# Reshaping a minibinder against a haloacid dehalogenase

The binder covers a mixed surface on a haloacid dehalogenase from Paenibacillus: helices bearing hydrophobic side chains, flanked by loops with aromatic and basic residues.

Target sequence: MTVMPRQTILFDLDDTLVHCNKYFDIVIQQFLDTMMTWFAPWKLPAEDIRAVQVRIDIAGVQDNGFQSEHFPRSFIHTYEHFCTLTGRTPSVDETELLWKLGLSVYEFEIEPYPGMIDTLDRLRDEGHELFLYTGGEQVIQERKIAQMKLSDYFGERIFIRRHKTADALSSIVREQGFRIESTWMIGNSLRTDVIPALLSGLNAIYLKQANEWAFNIVDIDAEPNGAFETIEQLTDVPRVIRNWILTPR

Starting design, a helical minibinder of 67 residues: SLEEAVEELKDLLDNEEYDEADELMQEVPDIELTEDQQDMVYDYNDFYGSYFTGAMFLIFLEVLLES

The predicted pose of the binder on its target:
């Protein structure tokens, strides 16, 4: 067995290692169905309800900064908007139902992407040091990490940042003393995983999701300092890294 | 300007020019938004799920313009 030079490998969490977006889709659809049922006499189109909800949610973040409660509160305010618009009498019971519905997005049992365990097992067995680097709210991300038992792979090597800017990543690299040529960022977002990694001089692997929305696909203006590869399967990560290490340069 | 980007996106969506709308949505955050506004777009996109349609992104820009 060839001795592999130890690599430092940073993984994104949401929609890289574990599902995230699908749970929001489920809860949003339940909200729309509920509203369409309650407001059936007025025949509110789903797209009209969704547009109001999105506007209210965004305005709340803009006014008060990010808080995970904005999403469930947006359901209540959307309901109140349509009650006012239609003359339908608001109900405390319905408001309480919508609050619980919005909060349920944070209560799902988190599911791994195919091959997560096999990929992490293989990289650990090859002697690499695994780091988790995830955006989002501390309490929410810590719950996902605990539920998935990710400390078995990452230990204390976990960074949670509100915004995954290039400066945030380069500060981590500097503070940890990571060797740029042997450090990798693995993620599904060009904006928050790949481009910051390339700007920091790191190797990057872009996990391209089959249904990724064009908003997340930005021009890569940074020239890679080392490896840059696009994959569609998480299980390809060990092969990409191994091939790069073993290729003479 | 942000106002011009909003009107252009409306026109593209109204004319069902979805490839062009996608390109515009790709560029607007870097060109027309402040750093704080960019952070809001990234937070919403990454934390809540990446399911912005053109219509939802237009609403996002309209909210930012109104503030």
């Amino acid at each position: 067995m060839t001795v592999m030079p130890r690599q430092t490998i940073l993984f994104d969490l949401d929609d890289t290692l574990v599902h995230c977006n699908k749970y929001f889709d489920i809860v949003i659809q339940q909200f729309l169905d509920t509203m369409m049922t309650w407001f059936a006499p007025w025949k509110l189109p789903a797209e009209d309800i969704r547009a109001v909800q999105v506007r209210i949610d965004i305005a709340g973040v803009q006014d008060n900064g990010f808080q995970s409660e904005h999403f469930p509160r947006s359901f209540i305010h959307t309901y109140e908007h349509f009650c006012t618009l239609t003359g339908r009498t608001p109900s405390v019971d319905e408001t309480e139902l919508l609050w619980k519905l919005g909060l349920s997005v944070y209560e799902f049992e988190i599911e791994p992407y195919p091959g997560m365990i096999d990929t992490l097992d293989r990289l650990r067995d090859e002697g690499h040091e695994l780091f988790l680097y995830t955006g989002g709210e501390q309490v929410i991300q810590e719950r996902k990490i605990a539920q998935m038992k990710l400390s078995d792979y990452f230990g204390e090597r976990i960074f949670i940042r509100r915004h995954k800017t290039a400066d945030a990543l380069s500060s981590i690299v500097r503070e940890q003393g990571f060797r740029i040529e042997s450090t990798w960022m693995i993620g599904n977002s060009l904006r928050t995983d790949v481009i910051p990694a390339l700007l920091s001089g790191l190797n990057a692997i872009y996990l391209k999701q089959a249904n990724e929305w064009a908003f997340n696909i930005v021009d890569i203006d940074a020239e890679p300092n080392g490896a840059f590869e696009t994959i569609e399967q998480l299980t390809d990560v060990p092969r990409v890294i191994r091939n790069w290490i073993l290729t003479p340069r | 300007s942000l106002e011009e980007a909003v009107e252009e996106l409306k026109d593209l969506l109204d004319n069902e020019e979805y490839d062009e709308a996608d390109e515009l949505m790709q560029e607007v955050p870097d060109i027309e938004l402040t750093e704080d506004q960019q952070d809001m777009v990234y937070d919403y996109n990454d934390f809540y799920g990446s399911y912005f349609t053109g219509a939802m992104f237009l609403i996002f820009l309209e909210v930012l313009l109104e503030s």

Every structure and every effect on binding described here comes from computation, not from measurement. Each trial applies one or two swaps to the working design, the best one so far.

## Trial 1

Q: What does L64F do in the binder's fourth helix?

A: It underperforms in silico and is dropped. Binder L64 only grazes target Q62, and the variant cannot be placed reliably. A rigid ring may fit poorly here, but the contacts do not establish why.

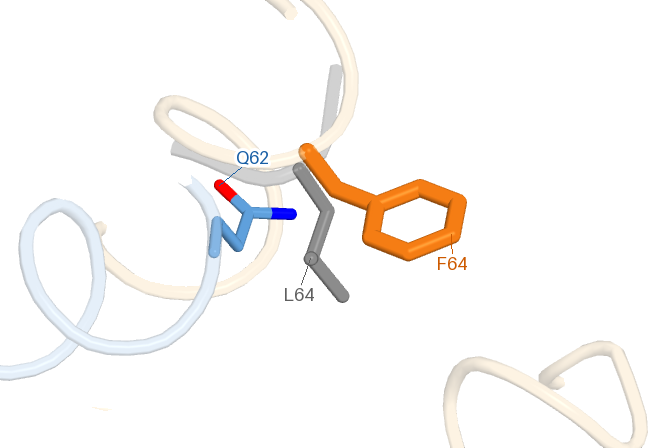
L64F beside target Q62, with the old side chain gray, the new one orange and the target blue. Dashes in these pictures mark polar contacts in a single prediction; some don't hold up in repeat predictions, and the text doesn't count them.

## Trial 2

Q: Does lengthening an acid in the binder's third helix, with D46E, matter?

A: Predicted binding holds about level, so D46 stays. Binder D46 brushes target S189 and T192, whereas E46 reaches far enough to hydrogen-bond with T192. Lost packing at target F215 and I217 may offset that gain.

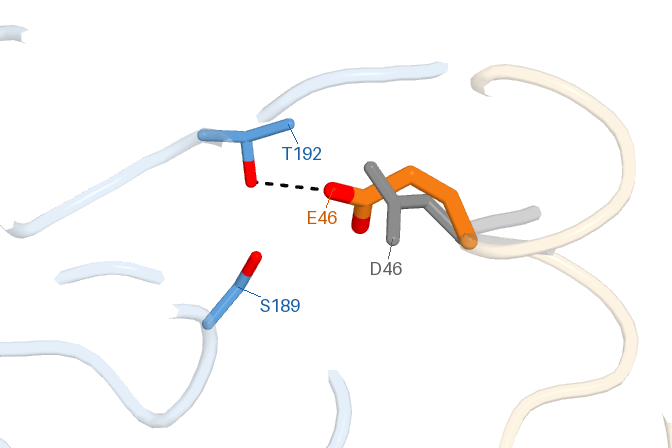
D46E with target S189 and T192.

## Trial 3

Q: How does I59N, in the fourth helix, fare?

A: The modelled interface deteriorates, and the swap is discarded. Binder I59 rests against target A51 and R55. The variant has no dependable pose, but a polar amide probably covers this helical surface less well than a hydrophobic side chain.

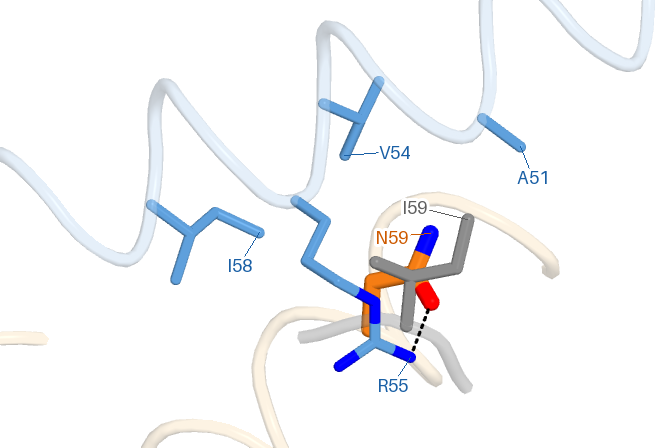
I59N with target A51, V54, R55 and I58.

## Trial 4

Q: What follows from V41F/F47G, which adds one ring to the third helix and removes another?

A: The pair is predicted to boost binding and enters the working design. Binder F41 packs against target F215, as valine did. G47 gives up the old ring's contacts with target Y106, G136, E137 and I140 and only skims F66, while binder D43 gains a hydrogen bond to the F66 backbone. Removing bulk may let the helix settle, though neither swap is tested alone.

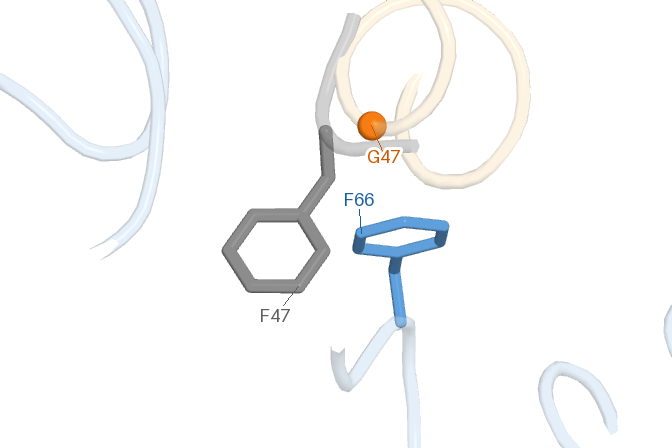
F47G near target F66, with the old binder laid onto the new pose.

## Trial 5

Q: What if D22S in the second helix accompanies D46E?

A: D22S/D46E underperforms in silico and is set aside. Binder position 22 makes only glancing contact either way. E46 packs against target T192 but loses the hydrogen bond that D46 now makes to target H163, and binder D43 loses its bond to H163 too. Those losses may explain the decline.

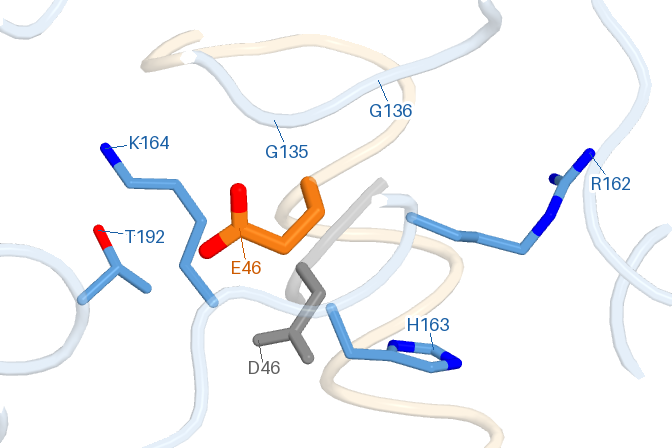
D46E with nearby target residues, including R162, H163 and T192.

## Trial 6

Q: How does the design respond to Q26N/L64M, in the second and fourth helices?

A: The modelled interface improves, and both swaps stay. The shorter binder N26 loses hydrogen bonds to the target backbone at I217 and D219, while M64, like leucine, grazes target Q62. Elsewhere, binder D46 gains a salt bridge to target R191, and binder S50 a hydrogen bond to target D15, so the benefit may be indirect.

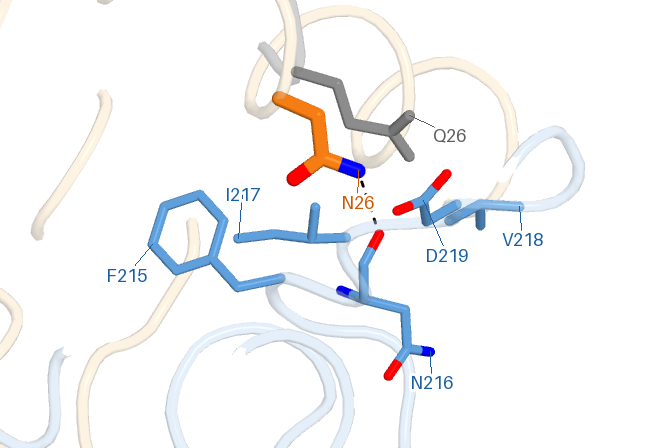
Q26N beside target residues F215 through D219.

## Trial 7

Q: What is the effect of Y44N/M56L, in the third and fourth helices?

A: The pair is predicted to diminish binding sharply and is rejected. Binder Y44 lies against target I58 and V61, and binder M56 against target V54. The variant cannot be positioned with confidence. Asparagine is plausibly too small and polar for this hydrophobic patch, although M56L may contribute.

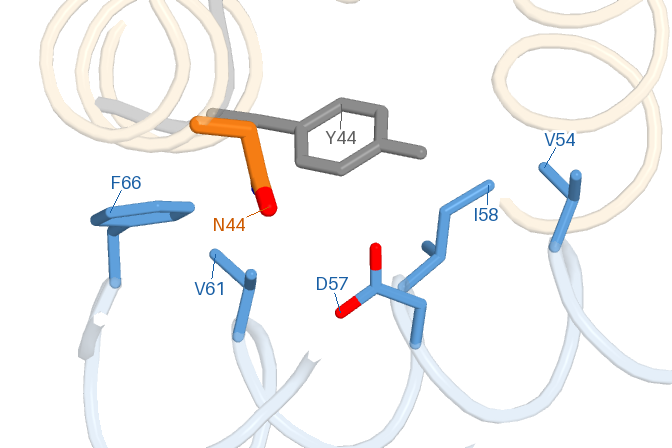
Y44N with target V54, D57, I58, V61 and F66, the variant laid onto the earlier design's pose.

## Trial 8

Q: What comes of P29V/Y44M, in the second and third helices?

A: This variant outperforms the working design in silico and replaces it. Binder M44 keeps the packing against target I58 and V61, and binder M40 now joins in. Binder V29 lightly touches target I217, where proline had no steady contact. Position 44 seems to need hydrophobic character more than a ring, but the gain belongs to the pair.

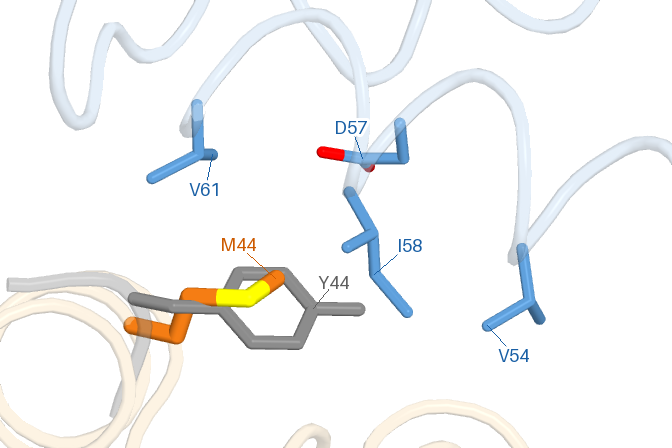
Y44M with target V54, D57, I58 and V61.

## Trial 9

Q: What happens when N45D/A55E adds acids to the third and fourth helices?

A: The modelled interface deteriorates severely, so neither is kept. Binder D45 turns a hydrogen bond with target R191 into a salt bridge, but binder D46 loses its own bridge to that arginine. Binder E55 scarcely reaches target W213. The neighbouring acids may compete for one partner, though the effect of E55 cannot be separated.

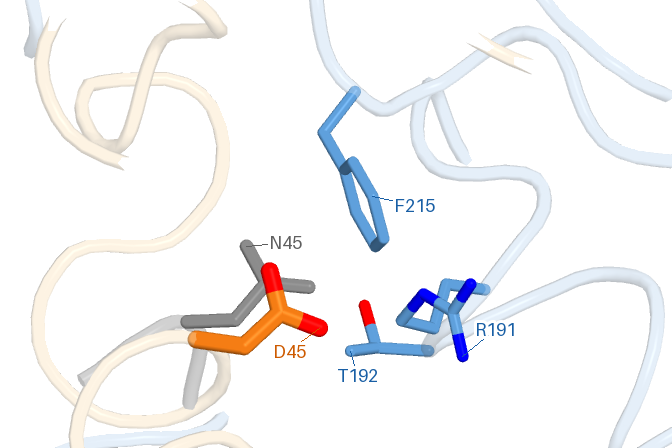
N45D with target R191, T192 and F215.

## Trial 10

Q: How does F41R/G47Y, within the third helix, turn out?

A: It underperforms by a wide margin in silico and is abandoned. Binder F41 currently packs against target I217, and binder G47 sits at the edge of target F66. No reliable pose emerges. A charge facing hydrophobic residues, renewed bulk at position 47, or both could be responsible.

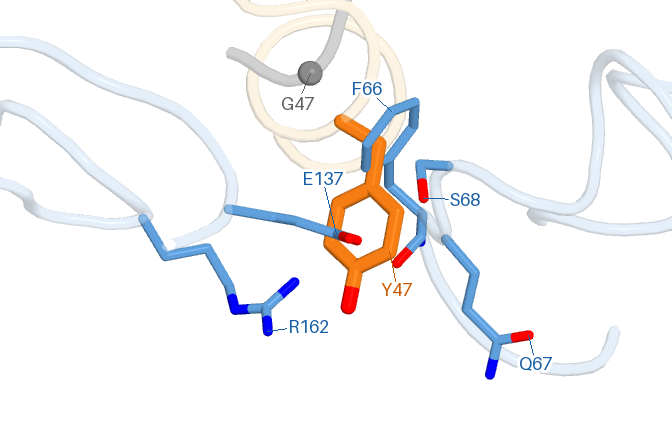
G47Y with target F66, Q67, S68, E137 and R162, the variant laid onto the earlier design's pose.

## Trial 11

Q: What if Y18V/Y42E replaces tyrosines in the second and third helices?

A: Predicted binding diminishes greatly, and both tyrosines stay. Binder V18 still meets target W213, but E42 gives up tyrosine's packing against target R191 and merely brushes H163. A broad ring may suit that arginine better than an acid that forms no salt bridge, though Y18V could also cost something.

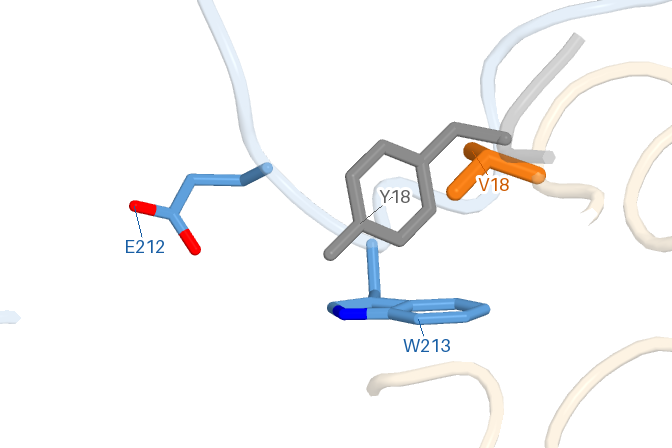
Y18V with target E212 and W213.

## Trial 12

Q: What does T53N do in the loop before the binder's fourth helix?

A: It performs about the same in silico, so T53 remains. Both side chains touch the target only lightly, around W213. Binder D43 gains a salt bridge to target R162 as binder D46 loses one to target R191, perhaps an even trade.

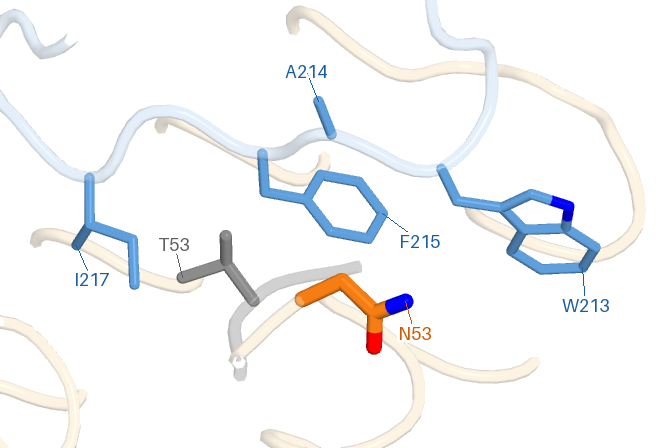
T53N with target W213, A214, F215 and I217.

## Trial 13

Q: How does E3A, in the first helix, affect the design?

A: The swap is predicted to boost binding and is adopted. Neither side chain makes steady contact with the target. Binder D19 and D22 gain packing against target A214, and binder N26 bonds to the target F215 backbone, while contacts with I217 and V218 fade. No direct contact explains this shift.

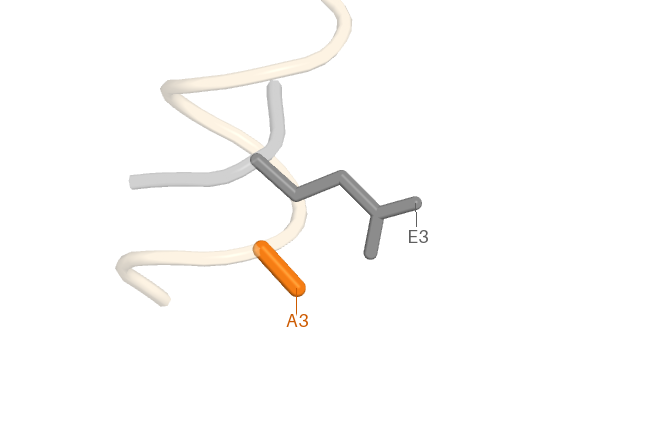
E3A, with no target residue close enough to be drawn.

## Trial 14

Q: What results from N45F/I59T, in the third and fourth helices?

A: The modelled interface deteriorates markedly, leaving the working design unchanged. Binder F45 packs against target R191, T192 and F215 but cannot keep asparagine's hydrogen bond to R191. The smaller, more polar binder T59 loses target A51. Either loss could matter.

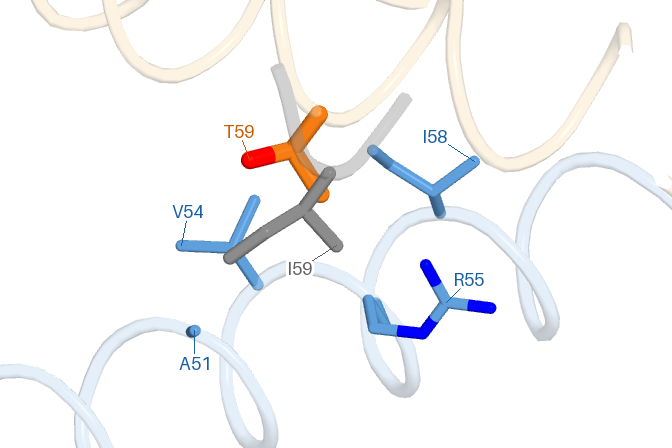
I59T with target A51, V54, R55 and I58.

## Trial 15

Q: And what about D22S/I59T, in the second and fourth helices?

A: The pair heavily underperforms in silico and is not retained. Binder S22 trades packing against target A214 and F215 for a hydrogen bond to the W213 backbone. Binder T59 keeps target V54 but loses A51, R55 and I58. The pattern suggests that position 59 needs hydrophobic bulk, although I59T is never tested alone and D22S also appears in another losing pair.

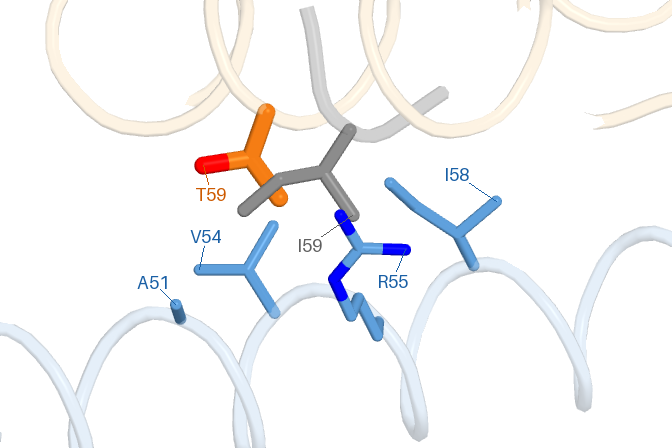
I59T shown against target A51, V54, R55 and I58.

## What this target wants from a binder

The best design comes from trial 13. It carries E3A/Q26N/P29V/V41F/Y44M/F47G/L64M, far outperforms the start in silico, and has a confidently predicted interface.

Final sequence: SLAEAVEELKDLLDNEEYDEADELMNEVVDIELTEDQQDMFYDMNDGYGSYFTGAMFLIFLEVMLES

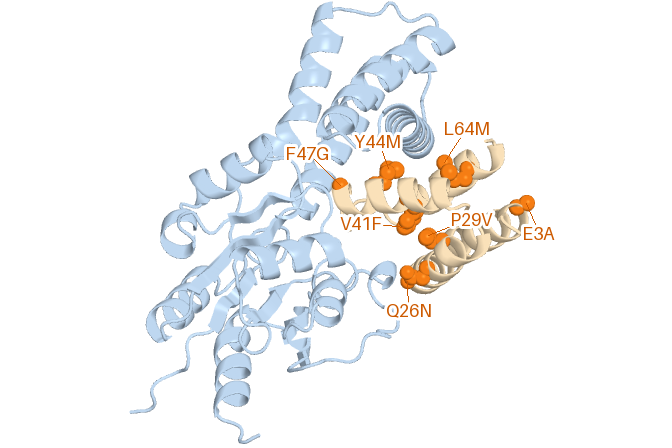
The final complex, with the target pale blue, the binder pale orange and the side chains that differ from the start as orange spheres.

The predictions favor hydrophobic coverage of the target helix bearing V54, I58 and V61, supplied by binder M40, M44, M56, I59, F60 and V63. Binder F41 and F57 meet target F215. Binder Y48 and Y51, never varied, lay their rings against target F24 and F71.

At the polar sites, they favor binder D43 and D46 facing target R162, H163 and R191, with a neutral amide at binder position 45 and tyrosine at 42 also engaging R191. Binder E62 and E66, likewise never varied, form salt bridges with target R55.

The models also prefer designs with glycine at binder position 47, flexible methionine at 64 and alanine at 3. They argue against small polar residues at 44 or 59, arginine at 41, rings at 47 or 64, an acid at 42, and an acid or ring at 45. Most of these preferences come from paired swaps, so they remain inferences about the individual positions.